# Designing a Minibinder Against Bacterial Ribosomal Protein uL6

The target is the large ribosomal subunit protein uL6 from Bacteria.

Target sequence: MSRIGRQPVIIPKGVEVQIQGQTVTVKGPKGTLVQTFRPEVTLKREDGVLRVERQGDDRLSRALHGLTRSLLNNMVIGVTQAFRKELDITGVGFRAQKAGDKVSIAVGFTHPVVLAPLPGVQVDVEGGTHLVVTGADKQAVGQTAARIRAVRPPDPYKGKGIAYAGERVRRKAGKAVVKKA

Starting binder, 65 residues: SSAAEVARLKQQALEKAKRKVDRIMDLLEENEGDPERREELMDRLQPAFEEYTRDLEAVDEAARQ

In silico complex, binder last:
């Protein structure tokens, strides 16, 4: 915690940072993010870095310091290269397709589920079974990806459903016979 | 009184929220060498700290009554 909080956040070329009071605006090639931070930390921009200073050494001051540094770093990463989550659909006939700025997900229910990404988040579909969620706001990307997965989480028996790319899907054997007949 | 009971319940919620933050901080200290685990813990820390902050404000507001 304290090691991460002590390190300054590097401001890359092409990224502009403005601090007004406790509100930070970060602008880069992938977008603009604005966030207001708790007054118990001090925010400074110096010589191409963002620095967070805490007022105390107690546990909660250290937690806020590290959290604030992490959130600032995510803002810089987000506007520079964007955050990305990938999902895969498994199952015969299961597919998704782009529907304007929304995504239509067909995973064996009576009707497809149409889902809008959170603001600033884009969902792309490749080959009908691979979804790519991108955006500058890490939390919004993660939440949009989680909503997609929640439409049909992976089945533990057949592995059918929607999983994050590389997610280890827990598999169970078929239902055990409790008693021989 | 009802106001005194409400204040006590808000204090209990605050203490519970503080323990959540403390536990995540313990885990962060235990995992200094694991960047992926630390990122997961930071993702958990944010909502825990927000809950703590909301509960602290509720206690402070009750004390002004």
């Amino acid at each position: 915690m304290s090691r991460i909080g002590r390190q300054p956040v590097i401001i890359p070329k092409g990224v502009e940072v403005q601090i007004q009071g406790q509100t930070v605006t970060v602008k880069g090639p992938k977008g603009t993010l604005v966030q207001t931070f708790r007054p118990e930390v001090t925010l400074k921009r110096e010589d191409g870095v963002l620095r967070v200073e805490r007022q105390g050494d107690d546990r909660l001051s250290r937690a806020l310091h590290g959290l604030t540094r992490s959130l600032l770093n995510n803002m810089v990463i987000g506007v520079t290269q964007a955050f990305r989550k990938e999902l895969d659909i498994t199952g015969v006939g299961f597919r998704a397709q782009k529907a304007g700025d929304k995504v239509s997900i067909a995973v064996g229910f009576t009707h497809p589920v149409v889902l809008a990404p959170l603001p600033g988040v884009q969902v792309d579909v490749e080959g009908g079974t691979h979804l790519v969620v991108t955006g500058a706001d890490k939390q919004a990307v993660g939440q949009t990806a989680a909503r997609i997965r929640a439409v049909r989480p992976p089945d533990p028996y057949k592995g059918k459903g929607i999983a994050y790319a590389g997610e280890r899907v827990r598999r169970k054997a078929g239902k055990a016979v409790v008693k021989k007949a | 009184s009802s106001a005194a009971e409400v204040a006590r319940l808000k204090q209990q919620a605050l203490e519970k929220a503080k323990r959540k933050v403390d536990r995540i901080m313990d885990l962060l200290e235990e995992n200094e060498g694991d960047p992926e685990r630390r990122e997961e813990l930071m993702d958990r820390l944010q909502p825990a700290f927000e809950e703590y902050t909301r509960d602290l404000e509720a206690v402070d507001e009750a004390a002004r009554q």

The structures and binding effects described here are all computed, not measured, so experiments may show something different.

## p.Asp43Arg

Where does the p.Asp43Arg variant stand relative to the parent sequence, the best design so far, in predicted binding to the target? Behind it, so the starting design remains the parent sequence.

Asp43 sits in the binder's second helix, where it forms a salt bridge with the target's Lys138. Arg43 has no steady target contact. The likely reason is charge: arginine and lysine are both positive, so an attraction is replaced by a repulsion.

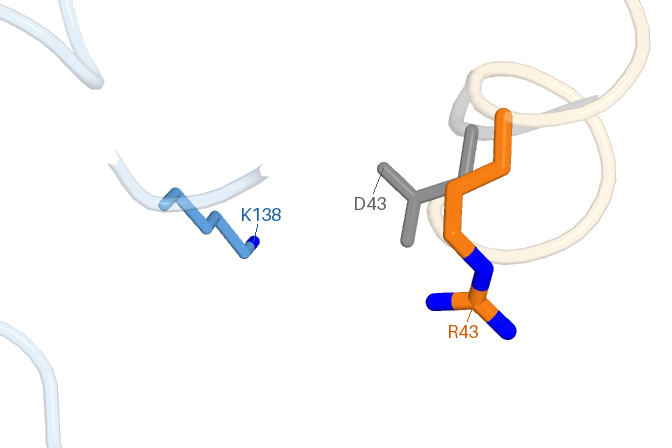
Close-up of p.Asp43Arg, with the old side chain gray, the new one orange and the target's Lys138 blue. Dashes in these pictures mark polar contacts in a single prediction; the discussion ignores those that don't recur across predictions.

## p.Met25Gly + p.Glu57Phe

Does the p.Met25Gly + p.Glu57Phe variant bind the target more tightly or more loosely than the parent sequence? Much more loosely, the model predicts, and neither change is kept.

Met25, in the first helix, packs against the target's Met1, Arg59, Arg62 and Ala63. Gly25 has no side chain to do this, which probably accounts for much of the loss. Residue 57, in the second helix, has no steady target contact before or after. Still, the changes come together, so their effects can't be separated here.

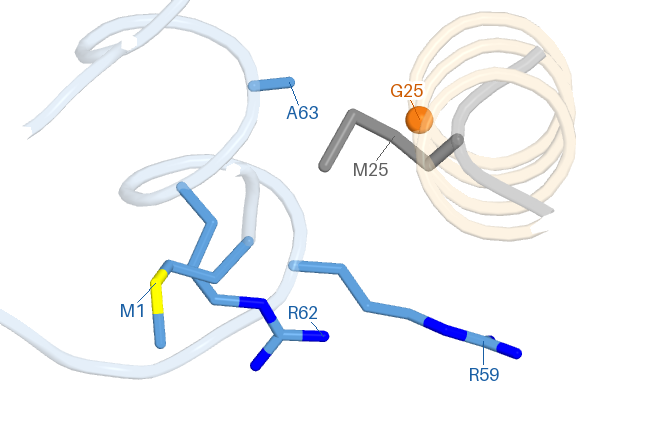
Close-up of p.Met25Gly, with the target's Met1, Arg59, Arg62 and Ala63.

## p.Met25Asp

p.Met25Asp: keep or toss, binding-wise? Toss; predicted binding worsens by a large margin, and Met25 stays in the parent sequence.

This change is tested alone. Met25 covers four target residues, while Asp25 only brushes Ala63. Asp22 on the binder gains a salt bridge with the target's Arg59, but Glu29 loses its own with Arg62. A small, charged side chain is presumably a poor substitute for a long, greasy one against Met1 and Ala63.

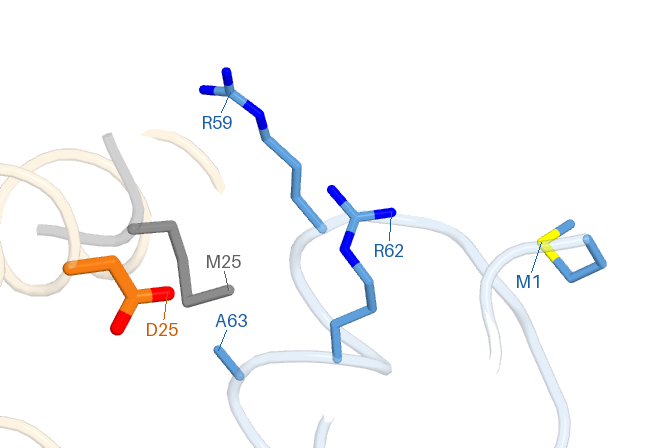
Close-up of p.Met25Asp, with the target's Met1, Arg59, Arg62 and Ala63.

## p.Glu39Phe

Would p.Glu39Phe be a step backward for this binder? Yes, predicted binding worsens, so Glu39 stays.

Glu39 lies in the second helix and, like Asp43, forms a salt bridge with the target's Lys138. Phe39 makes no steady target contact. Phenylalanine is large but uncharged, so it can't replace the ionic partner that Lys138 loses, and this probably explains the drop.

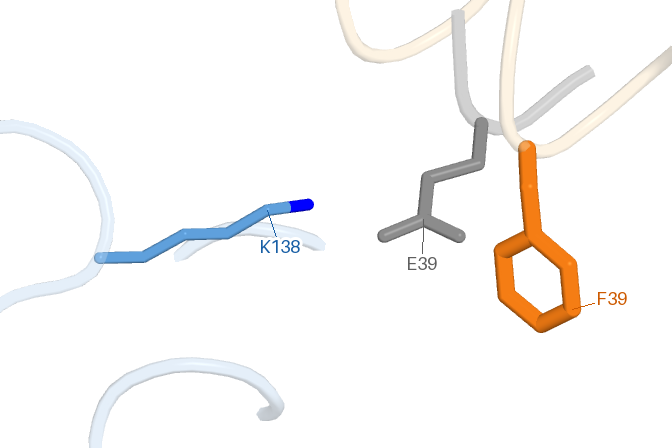
Close-up of p.Glu39Phe, with the target's Lys138.

## p.Ala17Val

Is p.Ala17Val bad news for binding? No, good news: predicted binding rises, and Val17 joins the parent sequence from here on.

Ala17, in the first helix, has no steady target contact. Val17 packs against the target's Leu60, plausibly because its larger nonpolar side chain offers more surface to a greasy neighbor. Elsewhere the binder's Leu45 gains packing on the target's Leu67, and Thr53 gains a hydrogen bond to Arg38. Some contacts go too, including Glu29's salt bridge with Arg62.

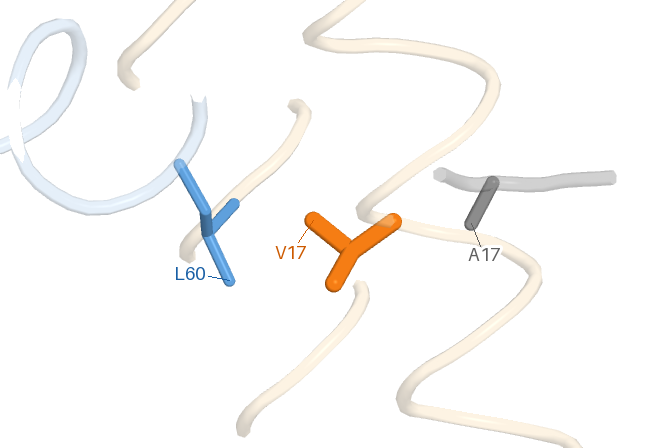
Close-up of p.Ala17Val, with the target's Leu60.

## p.Met25Asp + p.Thr53Gln

With Val17 in place, where does the p.Met25Asp + p.Thr53Gln variant stand against the parent sequence? Behind it, by prediction, and neither change is carried forward.

Met25 packs on the target's Ala63 in this parent. Asp25 instead forms a salt bridge with Arg59, yet Glu29 loses its salt bridge with that same arginine. The new ionic contact may therefore be more of an exchange than a gain. In the second helix, Gln53 keeps Thr53's hydrogen bond to the target's Arg38. The pair doesn't isolate either change, though p.Met25Asp also fares badly alone in the starting design.

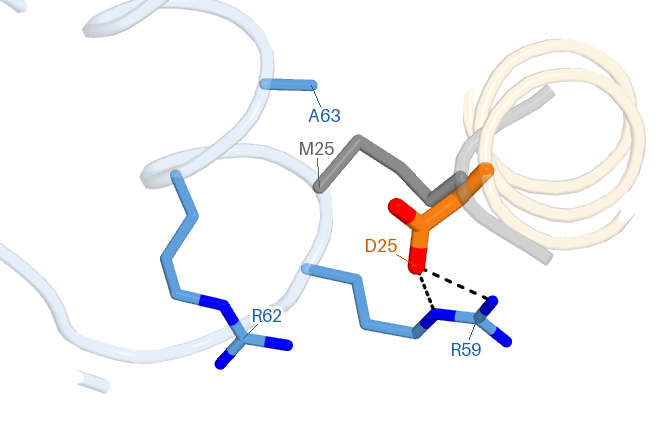
Close-up of p.Met25Asp, with the target's Arg59, Arg62 and Ala63.

## p.Leu28Phe + p.Gln46Arg

Does the p.Leu28Phe + p.Gln46Arg variant bind the target more tightly or more loosely than the parent sequence? More tightly, according to the model, and both changes enter the parent sequence.

Leu28, in the first helix, has no steady target contact, whereas Phe28 packs on the target's Met1 and Ile4. In the second helix, Gln46 packs on Leu67. Arg46 keeps that contact, adds Leu71 and Gln139, and forms a hydrogen bond to Gln139. Larger side chains with more reach are a reasonable explanation at both sites, but how the benefit divides between them is unknown.

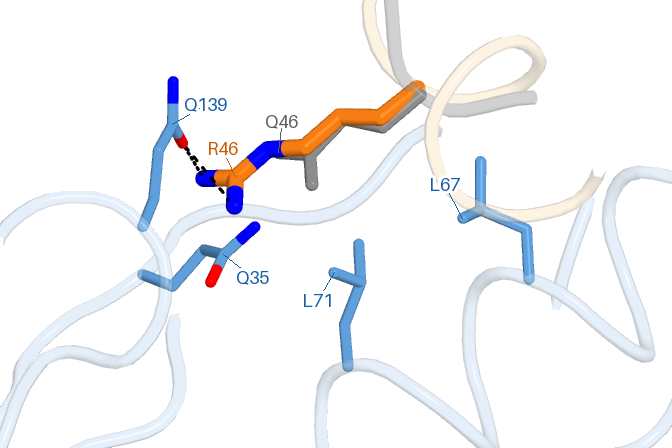
Close-up of p.Gln46Arg, with the target's Gln35, Leu67, Leu71 and Gln139.

## p.Ser1Pro

p.Ser1Pro: keep or toss, binding-wise? Either; predicted binding is about the same, and the parent sequence keeps Ser1.

Residue 1 is in a loop at the start of the binder. Neither serine nor proline makes a steady target contact there, which fits the lack of any clear effect.

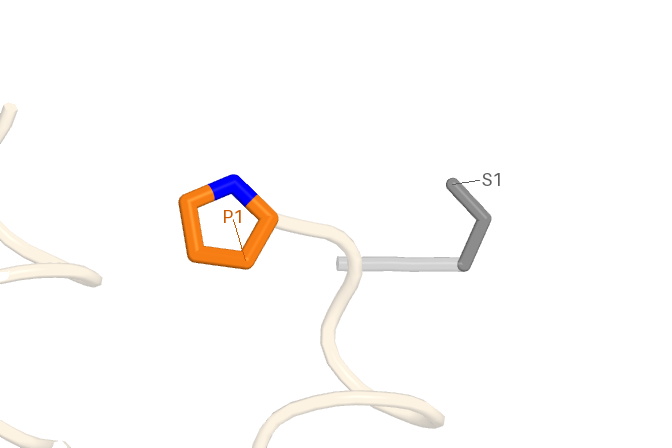
Close-up of p.Ser1Pro, with the old binder laid onto the new pose and no target residue close enough to be drawn.

## p.Thr53Lys

Would p.Thr53Lys be a step backward for this binder? Yes, predicted binding worsens, and Thr53 remains.

Thr53 forms a hydrogen bond to the target's Arg38. Lys53 loses it and keeps only a marginal contact with that residue. Lysine and arginine are both positively charged, so repulsion is a likely cause.

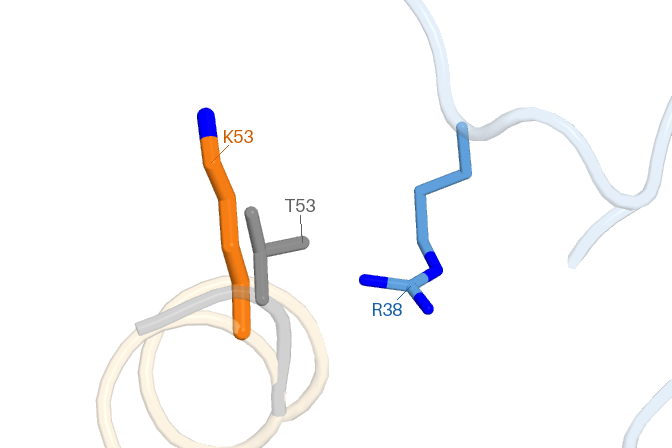
Close-up of p.Thr53Lys, with the target's Arg38.

## p.Leu45Val

Is p.Leu45Val bad news for binding? Yes, predicted binding suffers, so Leu45 is retained.

Leu45, in the second helix, packs on the target's Ala63 and Leu67. Val45 holds on to Leu67 but loses Ala63, as might be expected of a smaller side chain. Met25 and Phe28 also lose packing on Met1. Glu29 regains a salt bridge with Arg62, but that doesn't rescue the variant.

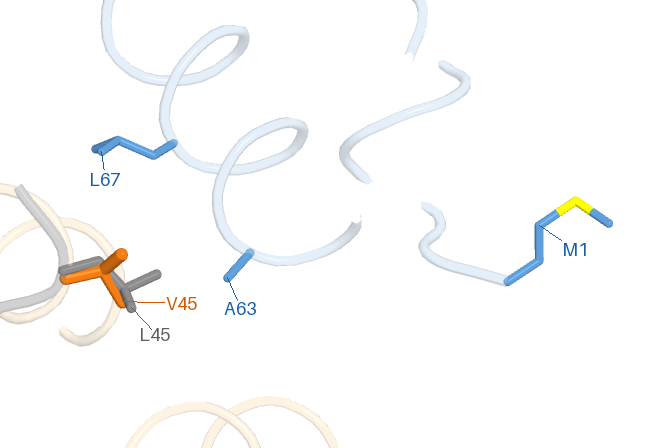
Close-up of p.Leu45Val, with the target's Met1, Ala63 and Leu67.

## p.Val21Leu + p.Thr53Gln

Where does the p.Val21Leu + p.Thr53Gln variant stand relative to the parent sequence? Far behind it in predicted binding, and both changes are dropped.

Val21, in the first helix, packs on the target's Leu60, a contact that nearly vanishes with Leu21. Val17 loses its packing on Leu60 as well. Gln53 packs on Arg38 but no longer forms the hydrogen bond. Leucine's extra bulk may not fit at position 21, though the paired changes leave this unproven.

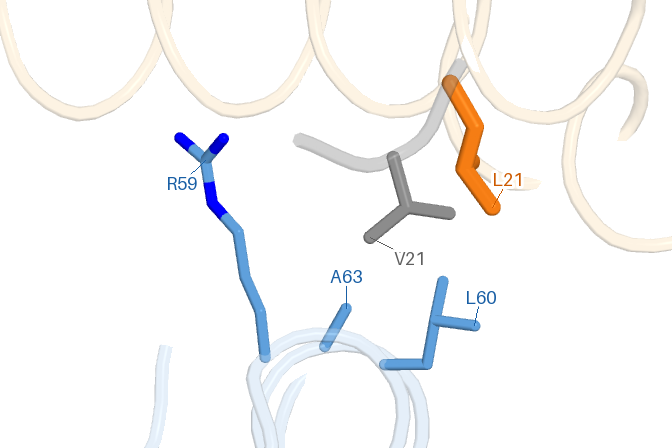
Close-up of p.Val21Leu, with the target's Arg59, Leu60 and Ala63.

## p.Leu45Ala

Does the p.Leu45Ala variant bind the target more tightly or more loosely than the parent sequence? More loosely, the model predicts, and Leu45 stays put.

Leu45 packs on Ala63 and Leu67 of the target, while Ala45 has only a faint contact with Leu67. Alanine is smaller still than valine, so lost nonpolar surface is again the probable reason.

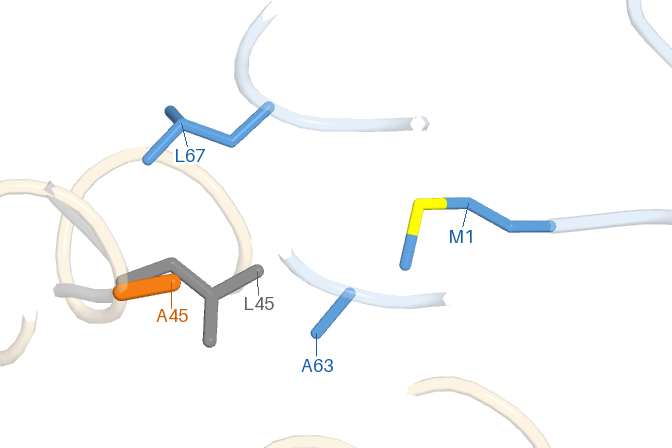
Close-up of p.Leu45Ala, with the target's Met1, Ala63 and Leu67.

## p.Val17Ala + p.Phe28Met

p.Val17Ala + p.Phe28Met: keep or toss, binding-wise? Toss; predicted binding worsens greatly, and the parent sequence retains Val17 and Phe28.

Ala17 gives up the packing on the target's Leu60, and Met28 gives up Met1 and Ile4. Asp22's salt bridge with Arg59 also disappears. The loss of nonpolar contact at both sites probably contributes, but the variant can't say which matters more.

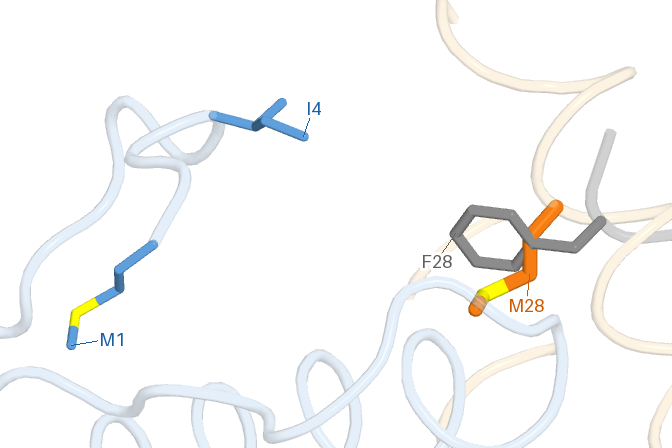
Close-up of p.Phe28Met, with the target's Met1 and Ile4.

## p.Leu14Met

Would p.Leu14Met be a step backward for this binder? No, more like standing still: predicted binding is about the same, and Leu14 is kept.

Residue 14 is in the first helix, at the fringe of the interface. Leucine and methionine are both nonpolar, and each has only a slight contact with the target's Leu60, so little changes.

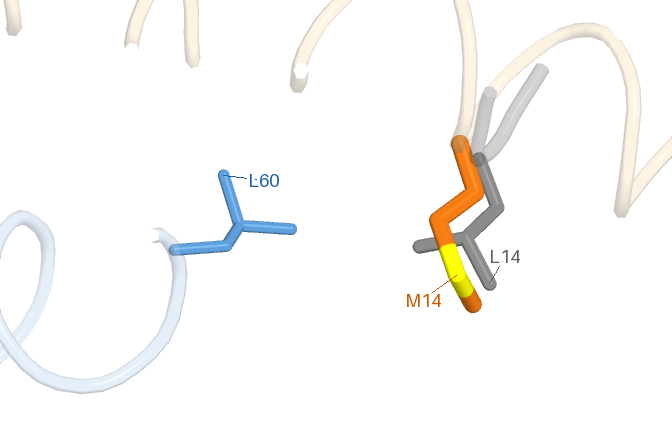
Close-up of p.Leu14Met, with the target's Leu60.

## p.Glu39Trp

Is p.Glu39Trp bad news for binding? Yes, predicted binding suffers, and Glu39 remains in the parent sequence.

Glu39's salt bridge with the target's Lys138 is lost, and Trp39 offers only a glancing contact with Ser70. As with phenylalanine, a bulky aromatic brings no negative charge to pair with the lysine, which likely explains the result.

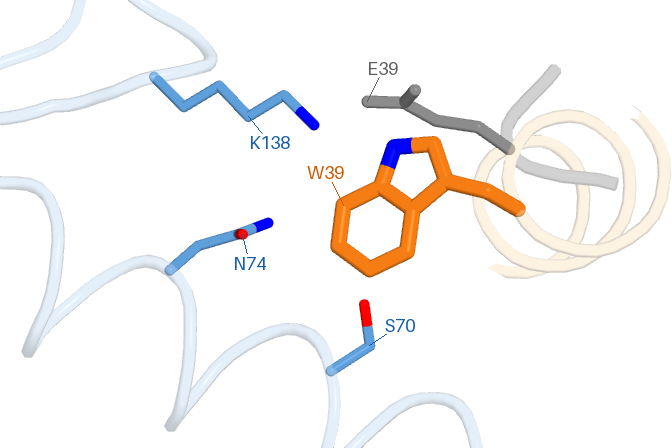
Close-up of p.Glu39Trp, with the target's Ser70, Asn74 and Lys138.

## p.Asp26Tyr + p.Arg46Phe

Where does the p.Asp26Tyr + p.Arg46Phe variant stand relative to the parent sequence? Behind it, by prediction, so Asp26 and Arg46 both stay.

Asp26, in the first helix, has a salt bridge with the target's Arg59; uncharged Tyr26 scarcely touches it. Phe46 still packs on Leu67, Leu71 and Gln139 but loses the hydrogen bond to Gln139. Lost polar and ionic contacts are a fair explanation, with the two contributions unresolved.

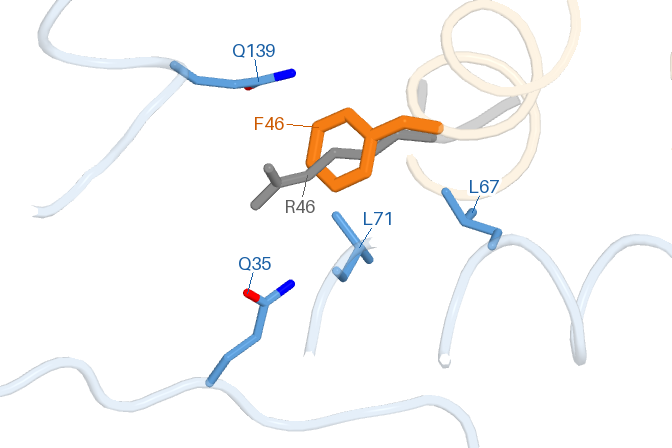
Close-up of p.Arg46Phe, with the target's Gln35, Leu67, Leu71 and Gln139.

## p.Pro47Ala

Does the p.Pro47Ala variant bind the target more tightly or more loosely than the parent sequence? More tightly, the model predicts, and Ala47 is carried forward.

Residue 47 is in the second helix and has no steady target contact as either proline or alanine. The only listed shift is a loss, Met42's packing on the target's Gly66, so the contacts don't explain the gain.

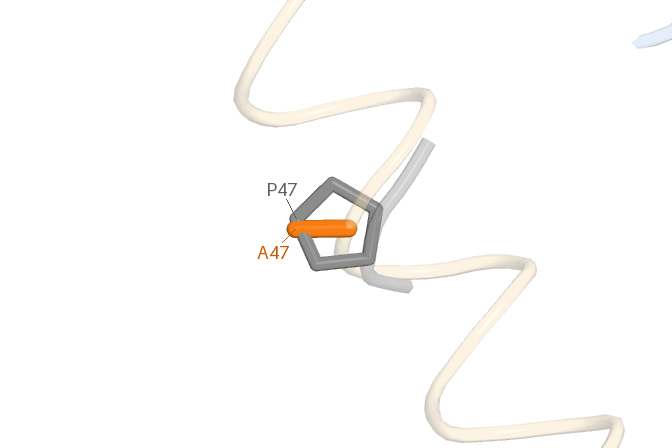
Close-up of p.Pro47Ala, with no target residue close enough to be drawn.

## The Best Design

The p.Pro47Ala variant is the overall best. It carries p.Ala17Val + p.Leu28Phe + p.Gln46Arg + p.Pro47Ala, and its predicted binding is far better than that of the starting design.

Final binder: SSAAEVARLKQQALEKVKRKVDRIMDLFEENEGDPERREELMDRLRAAFEEYTRDLEAVDEAARQ

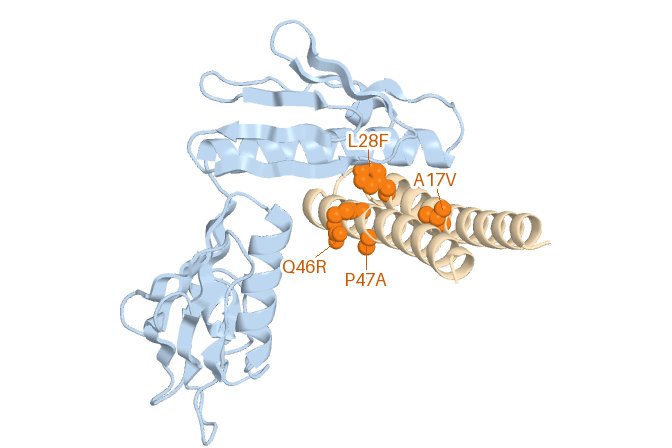
The whole final complex, target pale blue and binder pale orange, with the side chains that differ from the start as orange spheres.

## What This Target Wants From a Binder

The predictions favor two binder helices that combine nonpolar packing with well-placed negative charge. At position 25, methionine suits the greasy patch around the target's Met1 and Ala63; glycine and aspartate both accompany losses. Leucine at 45 does better than valine or alanine, and valine at 17 does better than alanine. Phenylalanine at 28 and arginine at 46 look useful, but they arrive together, so their separate worth is open. Valine at 21 seems preferable to leucine, again from a paired test.

Acidic residues suit the target's basic ones. Glutamate at 39 pairs with Lys138, and neither aromatic tried there replaces it. Aspartate at 26 pairs with Arg59, though its replacement is tested only alongside another change. At 43, arginine is a poor choice in the starting design, although Asp43 has no listed contact in the final one. Near Arg38, threonine at 53 is favored over lysine; glutamine there is never tested alone.

The things to avoid, then, are trimming nonpolar side chains that already pack well, placing positive charge beside Lys138 or Arg38, and trading a salt bridge for bulk. Position 47 adds a caution: a change can improve predicted binding without any new contact to explain it.